The target is a DUF6894 domain-containing protein from Bradyrhizobium.

Target sequence: MTRYHFWIVDHDRALDAIGRPVGDRDQALVHAKRLAIDLAESGQEYLGKGYAVVVLDDAGIEIHRESIDTAEKSG

Starting minibinder sequence: SRLYRLAVTAPADTARQRREAKERVRRALDLDPSVQVLARRRPGRVILIAYLDDEEAERARAVRLPYPFRLEEL

Predicted structure:
């Protein structure tokens, strides 16, 4: 059973684990997008630094990346 | 298992008040230290965000949090 994990990164350098591991790929993509928006809106700590939320599978392979600097909630 | 996004709105004007609100929510929900709580600053308030599993979400519904909150299944 594949679990997806989430990290805040500076390009390819892992800064911190974040979020909650999930087993569904589509749910992982939604989670990463929501995390990036929430981090972008948590103040200037994460903005303007090229940080992203990356999704890793259980083999450690990056399958998705959400830029924090361009994250926004439309609507 | 399912994932939930909890958003709690607490009055807070200072960093200390934001930390106190975060700690109060963590204690009320008995959150494991590994569960992260993000804080979004707003004038006069803080919005606390946590991603919860099924058991934590059930606790959020059952506990009388001292603040208005929303719980959304992802």
């Amino acid at each position: 059973m594949t679990r997806y994990h989430f990290w805040i990164v500076d390009h390819d350098r892992a800064l911190d684990a974040i979020g909650r591991p999930v087993g569904d790929r589509d749910q992982a993509l939604v989670h990463a997008k929501r995390l990036a928006i929430d981090l972008a809106e948590s103040g200037q700590e994460y903005l303007g630094k090229g940080y992203a939320v990356v999704v890793l599978d259980d083999a450690g392979i990056e399958i998705h990346r959400e830029s924090i600097d361009t994250a926004e909630k439309s609507g | 298992s399912r994932l939930y996004r909890l958003a709690v709105t607490a009055p807070a004007d200072t960093a200390r008040q934001r930390r106190e609100a975060k700690e109060r929510v963590r204690r009320a929900l008995d959150l494991d230290p590994s569960v992260q709580v993000l804080a979004r600053r707003r004038p006069g308030r803080v919005i606390l965000i946590a991603y919860l599993d099924d058991e934590e979400a059930e606790r959020a519904r059952a506990v009388r949090l001292p603040y208005p909150f929303r719980l959304e299944e992802l």

All structures and changes in binding described here are computational predictions, unconfirmed by measurement.

## Mutant E56G

E56, in the binder's second helix, forms a salt bridge with target R20. For its replacement by glycine, the predicted verdict is a severely impaired binder, and the starting design remains the parent sequence. The mutant cannot be placed reliably on the target, perhaps because glycine both removes the charge pair and destabilizes the helix.

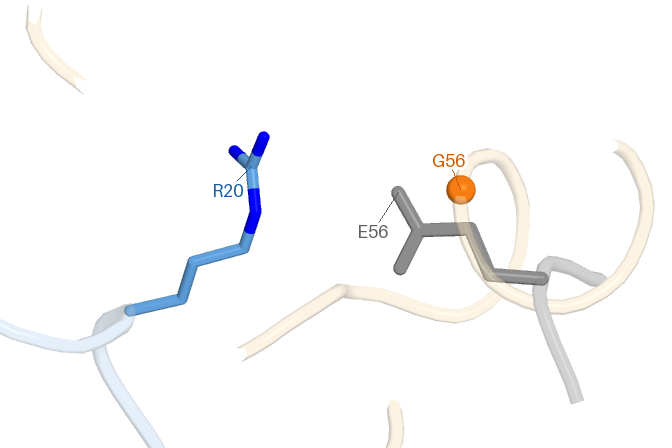
E56G beside target R20, with the old side chain in gray, the new one in orange and the target residue in blue. Only one of the repeated predictions is pictured each time, with dashes for its possible hydrogen bonds; the text goes by what most predictions agree on, which may be fewer bonds.

## Mutant A50F

A50, in binder strand 3, makes no persistent contact with the target. The A50F mutant shows reduced predicted binding and is set aside. No dependable binding mode emerges, and the contacts do not explain the loss.

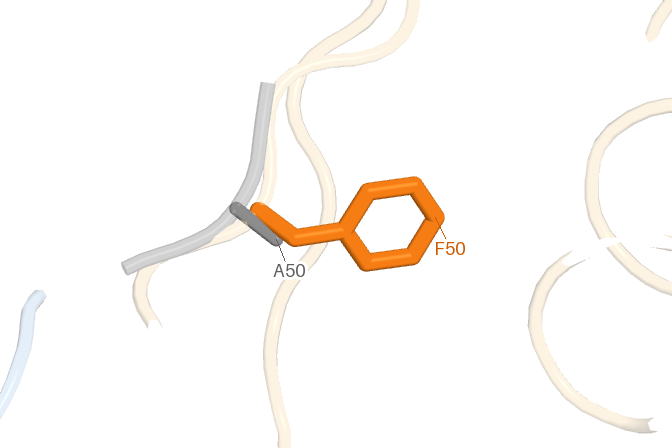
A50F, with no target residue near enough to be drawn.

## Mutant Y51F

Y51, also in strand 3, rests against target H31, R34 and L35 and hydrogen-bonds to D38 and, through the backbone, to R20. The Y51F form is predicted to perform far better than the parent sequence, and the mutation is carried forward.

The ring keeps its packing partners and also lies against R20, but the hydrogen bonds disappear. Elsewhere, binder S1 gains a backbone hydrogen bond to target Q27, binder S34 and V35 meet target P21 and R20 respectively, and binder Q36 loses hydrogen bonds to the backbone of target A17 and G19. Removing the hydroxyl may let the ring, and the binder around it, settle more favorably.

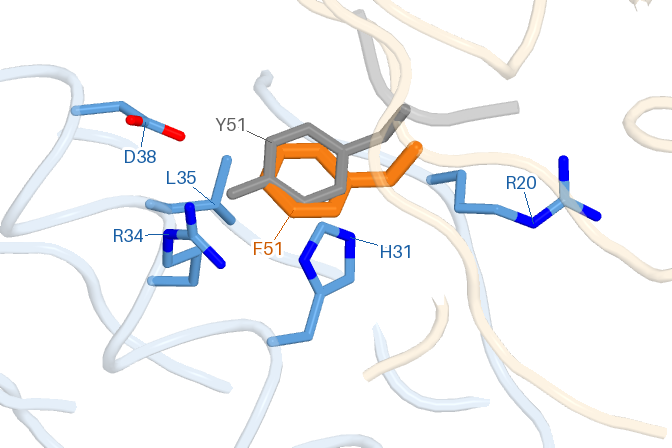
Y51F among target R20, H31, R34, L35 and D38.

## Mutant F51Q

F51Q puts a polar amide in place of the ring that contacts target R20, H31, R34 and L35. Once it is made, the binder is expected to grip far more loosely, so F51 stays. The modelled complex is uncertain, suggesting that this site needs a broad nonpolar surface.

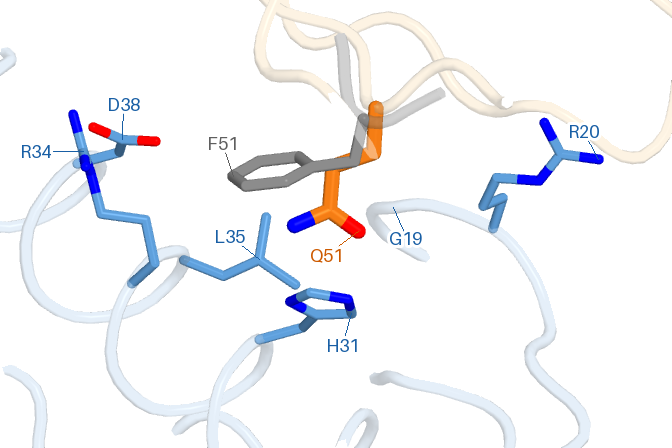
F51Q with target G19, R20, H31, R34, L35 and D38.

## Mutant V35W

Binder loop residue V35 leans on target R20. With tryptophan here, the computed verdict is a much poorer binder, and valine is kept. No clear placement is found, possibly because the large indole does not fit beside R20.

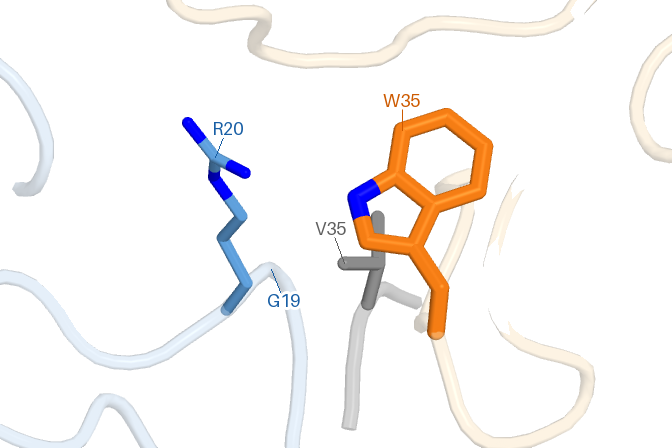
V35W near target G19 and R20.

## Mutant Q36F

Binder Q36, in the same loop, lies along target A17, I18 and G19, sharing a main-chain hydrogen bond with G19. The Q36F mutant shows sharply reduced predicted binding and is discarded. Phenylalanine retains the I18 and G19 interactions but loses A17. A rigid ring may follow this stretch less well, although so small a contact change hardly explains the drop.

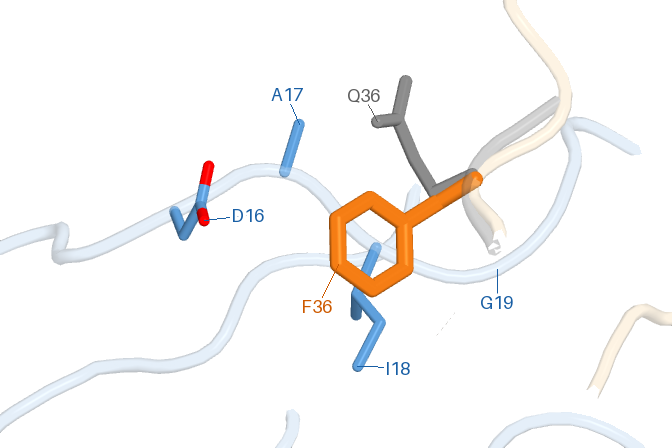
Q36F alongside target D16, A17, I18 and G19.

## Mutant F51L

F51L substitutes an aliphatic side chain for the ring seated against target R20, H31, R34 and L35. This form is predicted to perform far worse than the parent sequence, which stands. Like glutamine, leucine yields no trustworthy complex, implying that the size and flatness of the ring matter beyond hydrophobicity alone.

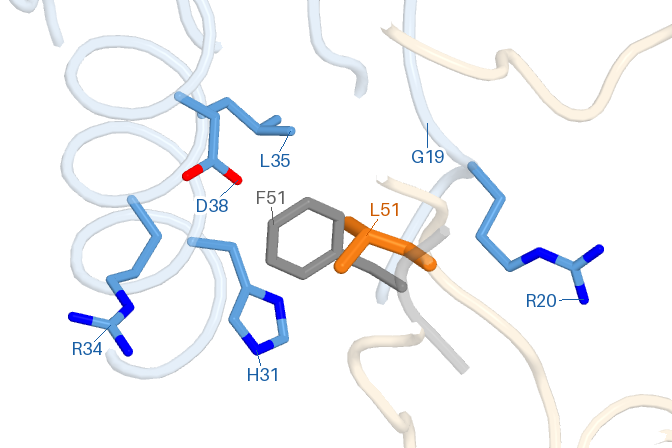
F51L with target G19, R20, H31, R34, L35 and D38.

## Mutant L3H

L3, in the binder's N-terminal loop, touches target R20, Q27 and H31. With L3H, the modelled grip is much weaker, and leucine is retained. Histidine still meets Q27 and H31 and adds a hydrogen bond to Q27, but leaves R20. The new bond apparently cannot repay the lost nonpolar packing.

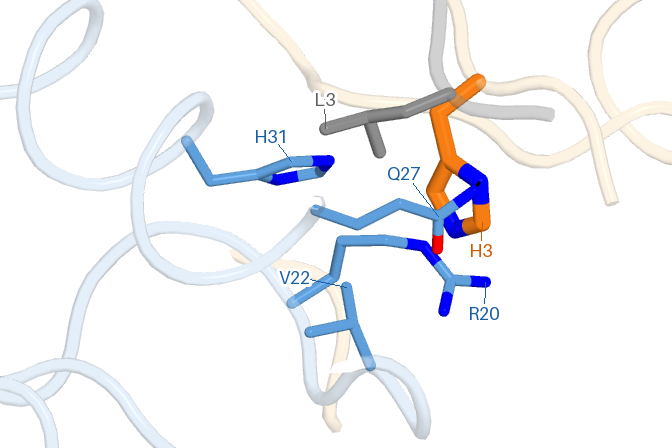
L3H with target R20, V22, Q27 and H31.

## Mutant D53R

Binder loop residue D53 sits against target R20 and forms a salt bridge with it. For the charge reversal D53R, the prediction is a greatly impaired binder, leaving the parent sequence unchanged. The mutant has no well-defined position on the target, plausibly because the two arginines repel.

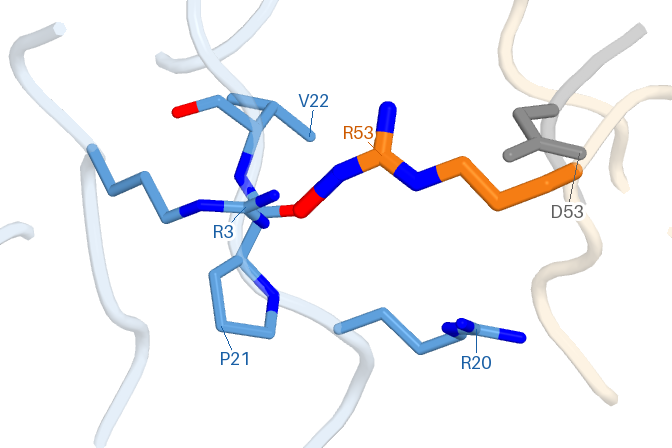
D53R near target R3, R20, P21 and V22.

## Mutant D53L

D53L exchanges the same aspartate, paired with target R20, for an uncharged side chain. The mutant shows improved predicted binding and becomes the parent sequence, now carrying Y51F and D53L. Leucine lies against R20 without a salt bridge. It probably suits the arginine's hydrocarbon stem and costs less to desolvate, while binder E56 still supplies a countercharge.

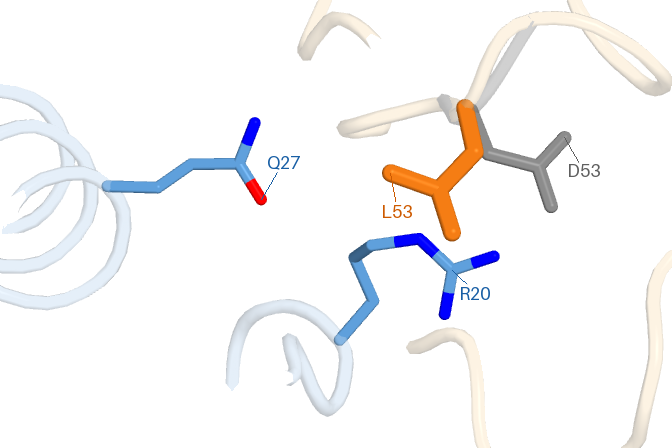
D53L with target R20 and Q27.

## Mutant L74N

The binder's C-terminal L74 rests on target R34. The L74N form performs far worse than the parent sequence in the calculations and is dropped. Asparagine only grazes target V30, H31 and R34, and binder R40 loses a salt bridge with target D38. Nonpolar contact at the terminus may therefore help hold the binder against the target helix.

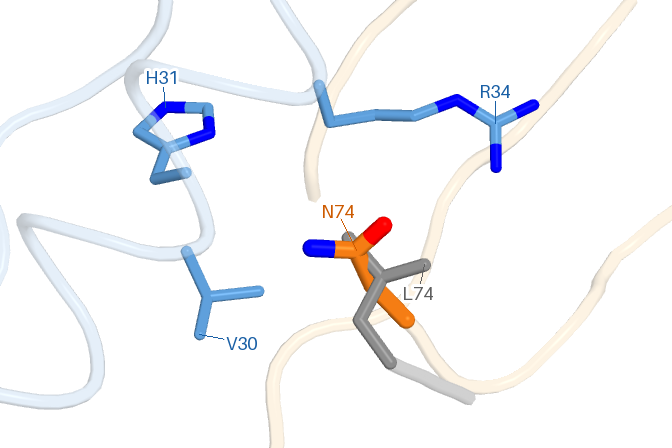
L74N near target V30, H31 and R34.

## Mutant R5E

R5, in binder strand 1, forms a salt bridge with target D38 but presses against the like-charged target R34. Once R5E is made, the binder is predicted to grip more tightly, and the mutation joins Y51F and D53L in the parent sequence. Glutamate reverses the arrangement, pairing with R34 while lying near the like-charged D38. Complementing R34 seems to be worth more at this position.

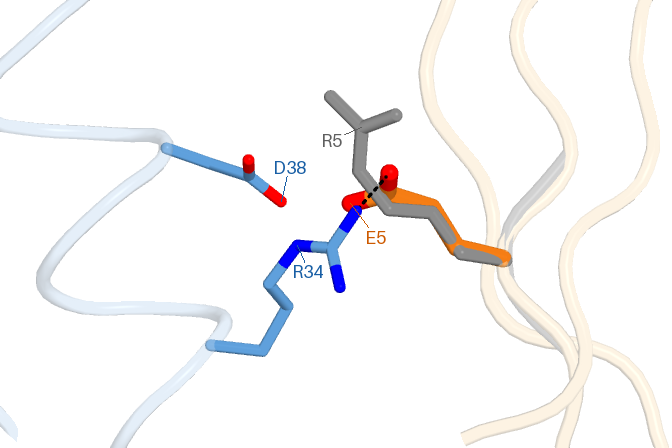
R5E with target R34 and D38.

## Mutant L53D

L53D returns aspartate to the loop position where leucine contacts target R20. The computed verdict is an impaired binder, so L53 stays. The salt bridge with R20 does re-form, which supports the inference that nonpolar packing serves better here, whether binder position 5 is arginine or glutamate.

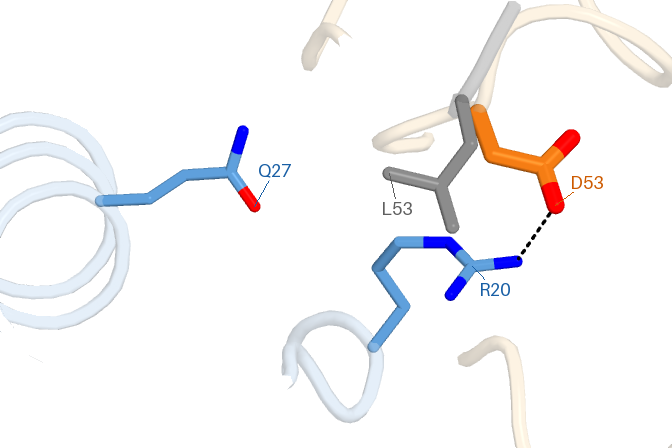
L53D with target R20 and Q27.

## Mutant R40K

R40, in binder strand 2, forms salt bridges with target D38 and E41, hydrogen-bonds to the D38 backbone and lies against E41 and S42. The R40K mutant shows essentially unchanged predicted binding, and the parent sequence keeps arginine. Lysine preserves both salt bridges and touches D38 and S42, while the backbone hydrogen bond and the contact of binder I49 with D38 are lost. Positive charge appears to be the main requirement.

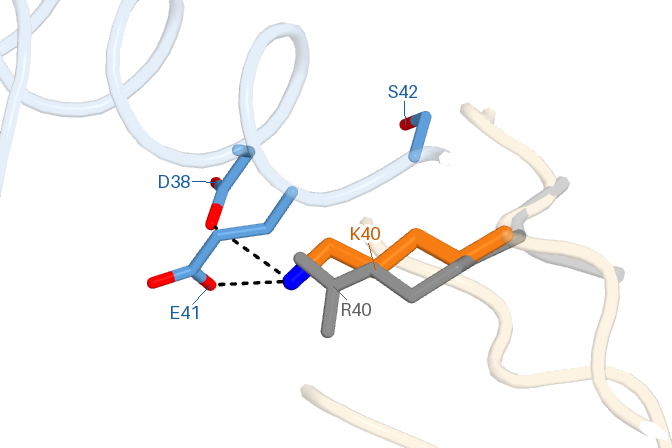
R40K facing target D38, E41 and S42.

## Mutant E5W

Binder E5 lies against target R34 in a salt bridge, close to target D38. The E5W form is predicted to fare far worse than the parent sequence and is not adopted. No convincing complex results. Because arginine is accommodated here without pairing to R34, the bulk of the indole probably adds to the cost of the lost charge.

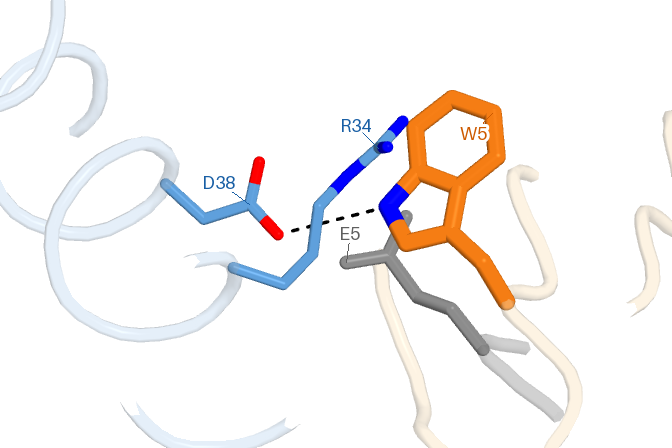
E5W with target R34 and D38.

## Mutant E72D

E72, in binder strand 4, also forms a salt bridge with target R34. Once it is shortened to aspartate, the binder is expected to hold the target far more loosely, and glutamate is kept. The binding geometry becomes uncertain. With charge conserved, the likely causes are insufficient reach or aspartate's poorer suitability for a strand.

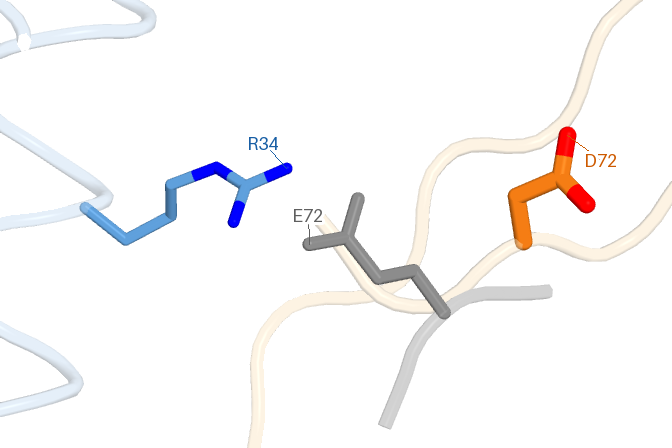
E72D, overlaid on the parent's pose, with target R34.

## Mutant E56Y

E56Y places an aromatic ring at the helical position that pairs with target R20. The mutant shows greatly reduced predicted binding, and E56 remains. As with glycine, no reliable arrangement is found. Similar outcomes for a tiny and a large neutral residue point to the missing carboxylate as the probable cause.

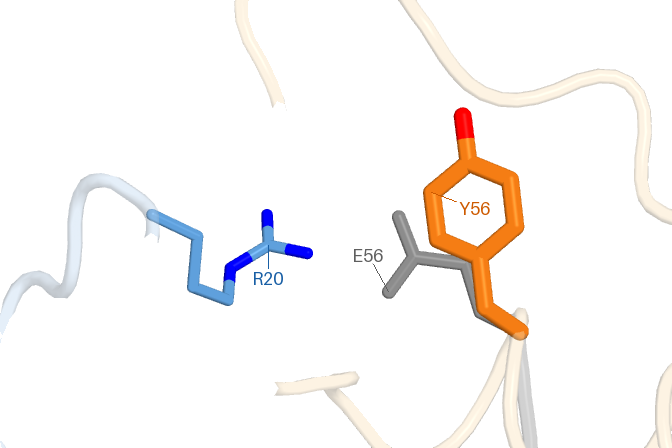
E56Y, overlaid on the parent's pose, with target R20.

## The resulting design and the target's preferences

The best design carries R5E, Y51F and D53L and is predicted to bind far better than the starting minibinder, through a confidently modelled interface.

Final sequence: SRLYELAVTAPADTARQRREAKERVRRALDLDPSVQVLARRRPGRVILIAFLLDEEAERARAVRLPYPFRLEEL

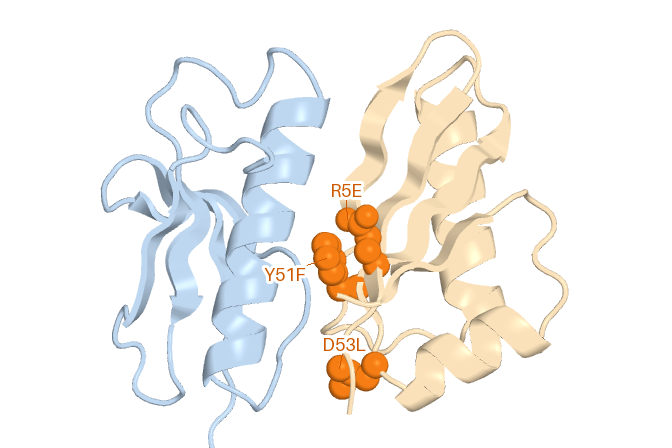
The final complex, with the target in pale blue, the binder in pale orange and side chains that differ from the start as orange spheres.

The predictions favor a binder organized around phenylalanine at position 51, set against target R20, H31, R34 and L35. Each of these two target arginines is best met by a mixture of acidic and aliphatic side chains. Target R20 takes a salt bridge from binder E56 and packing from L3, V35 and L53, while target R34 takes salt bridges from binder E5 and E72 and packing from L74. Target D38 and E41 are served about equally by arginine or lysine at binder position 40, and glutamine at position 36 suits the target's A17 to G19 segment.

The predictions disfavor a hydroxyl on the ring at binder position 51, or its replacement by leucine or glutamine. They also argue against bulky aromatics at positions 5, 35, 36 and 50, polar replacements for L3 and L74, a charge at position 53 (especially a positive one), removal of the acid at position 56, and shortening of the acid at position 72.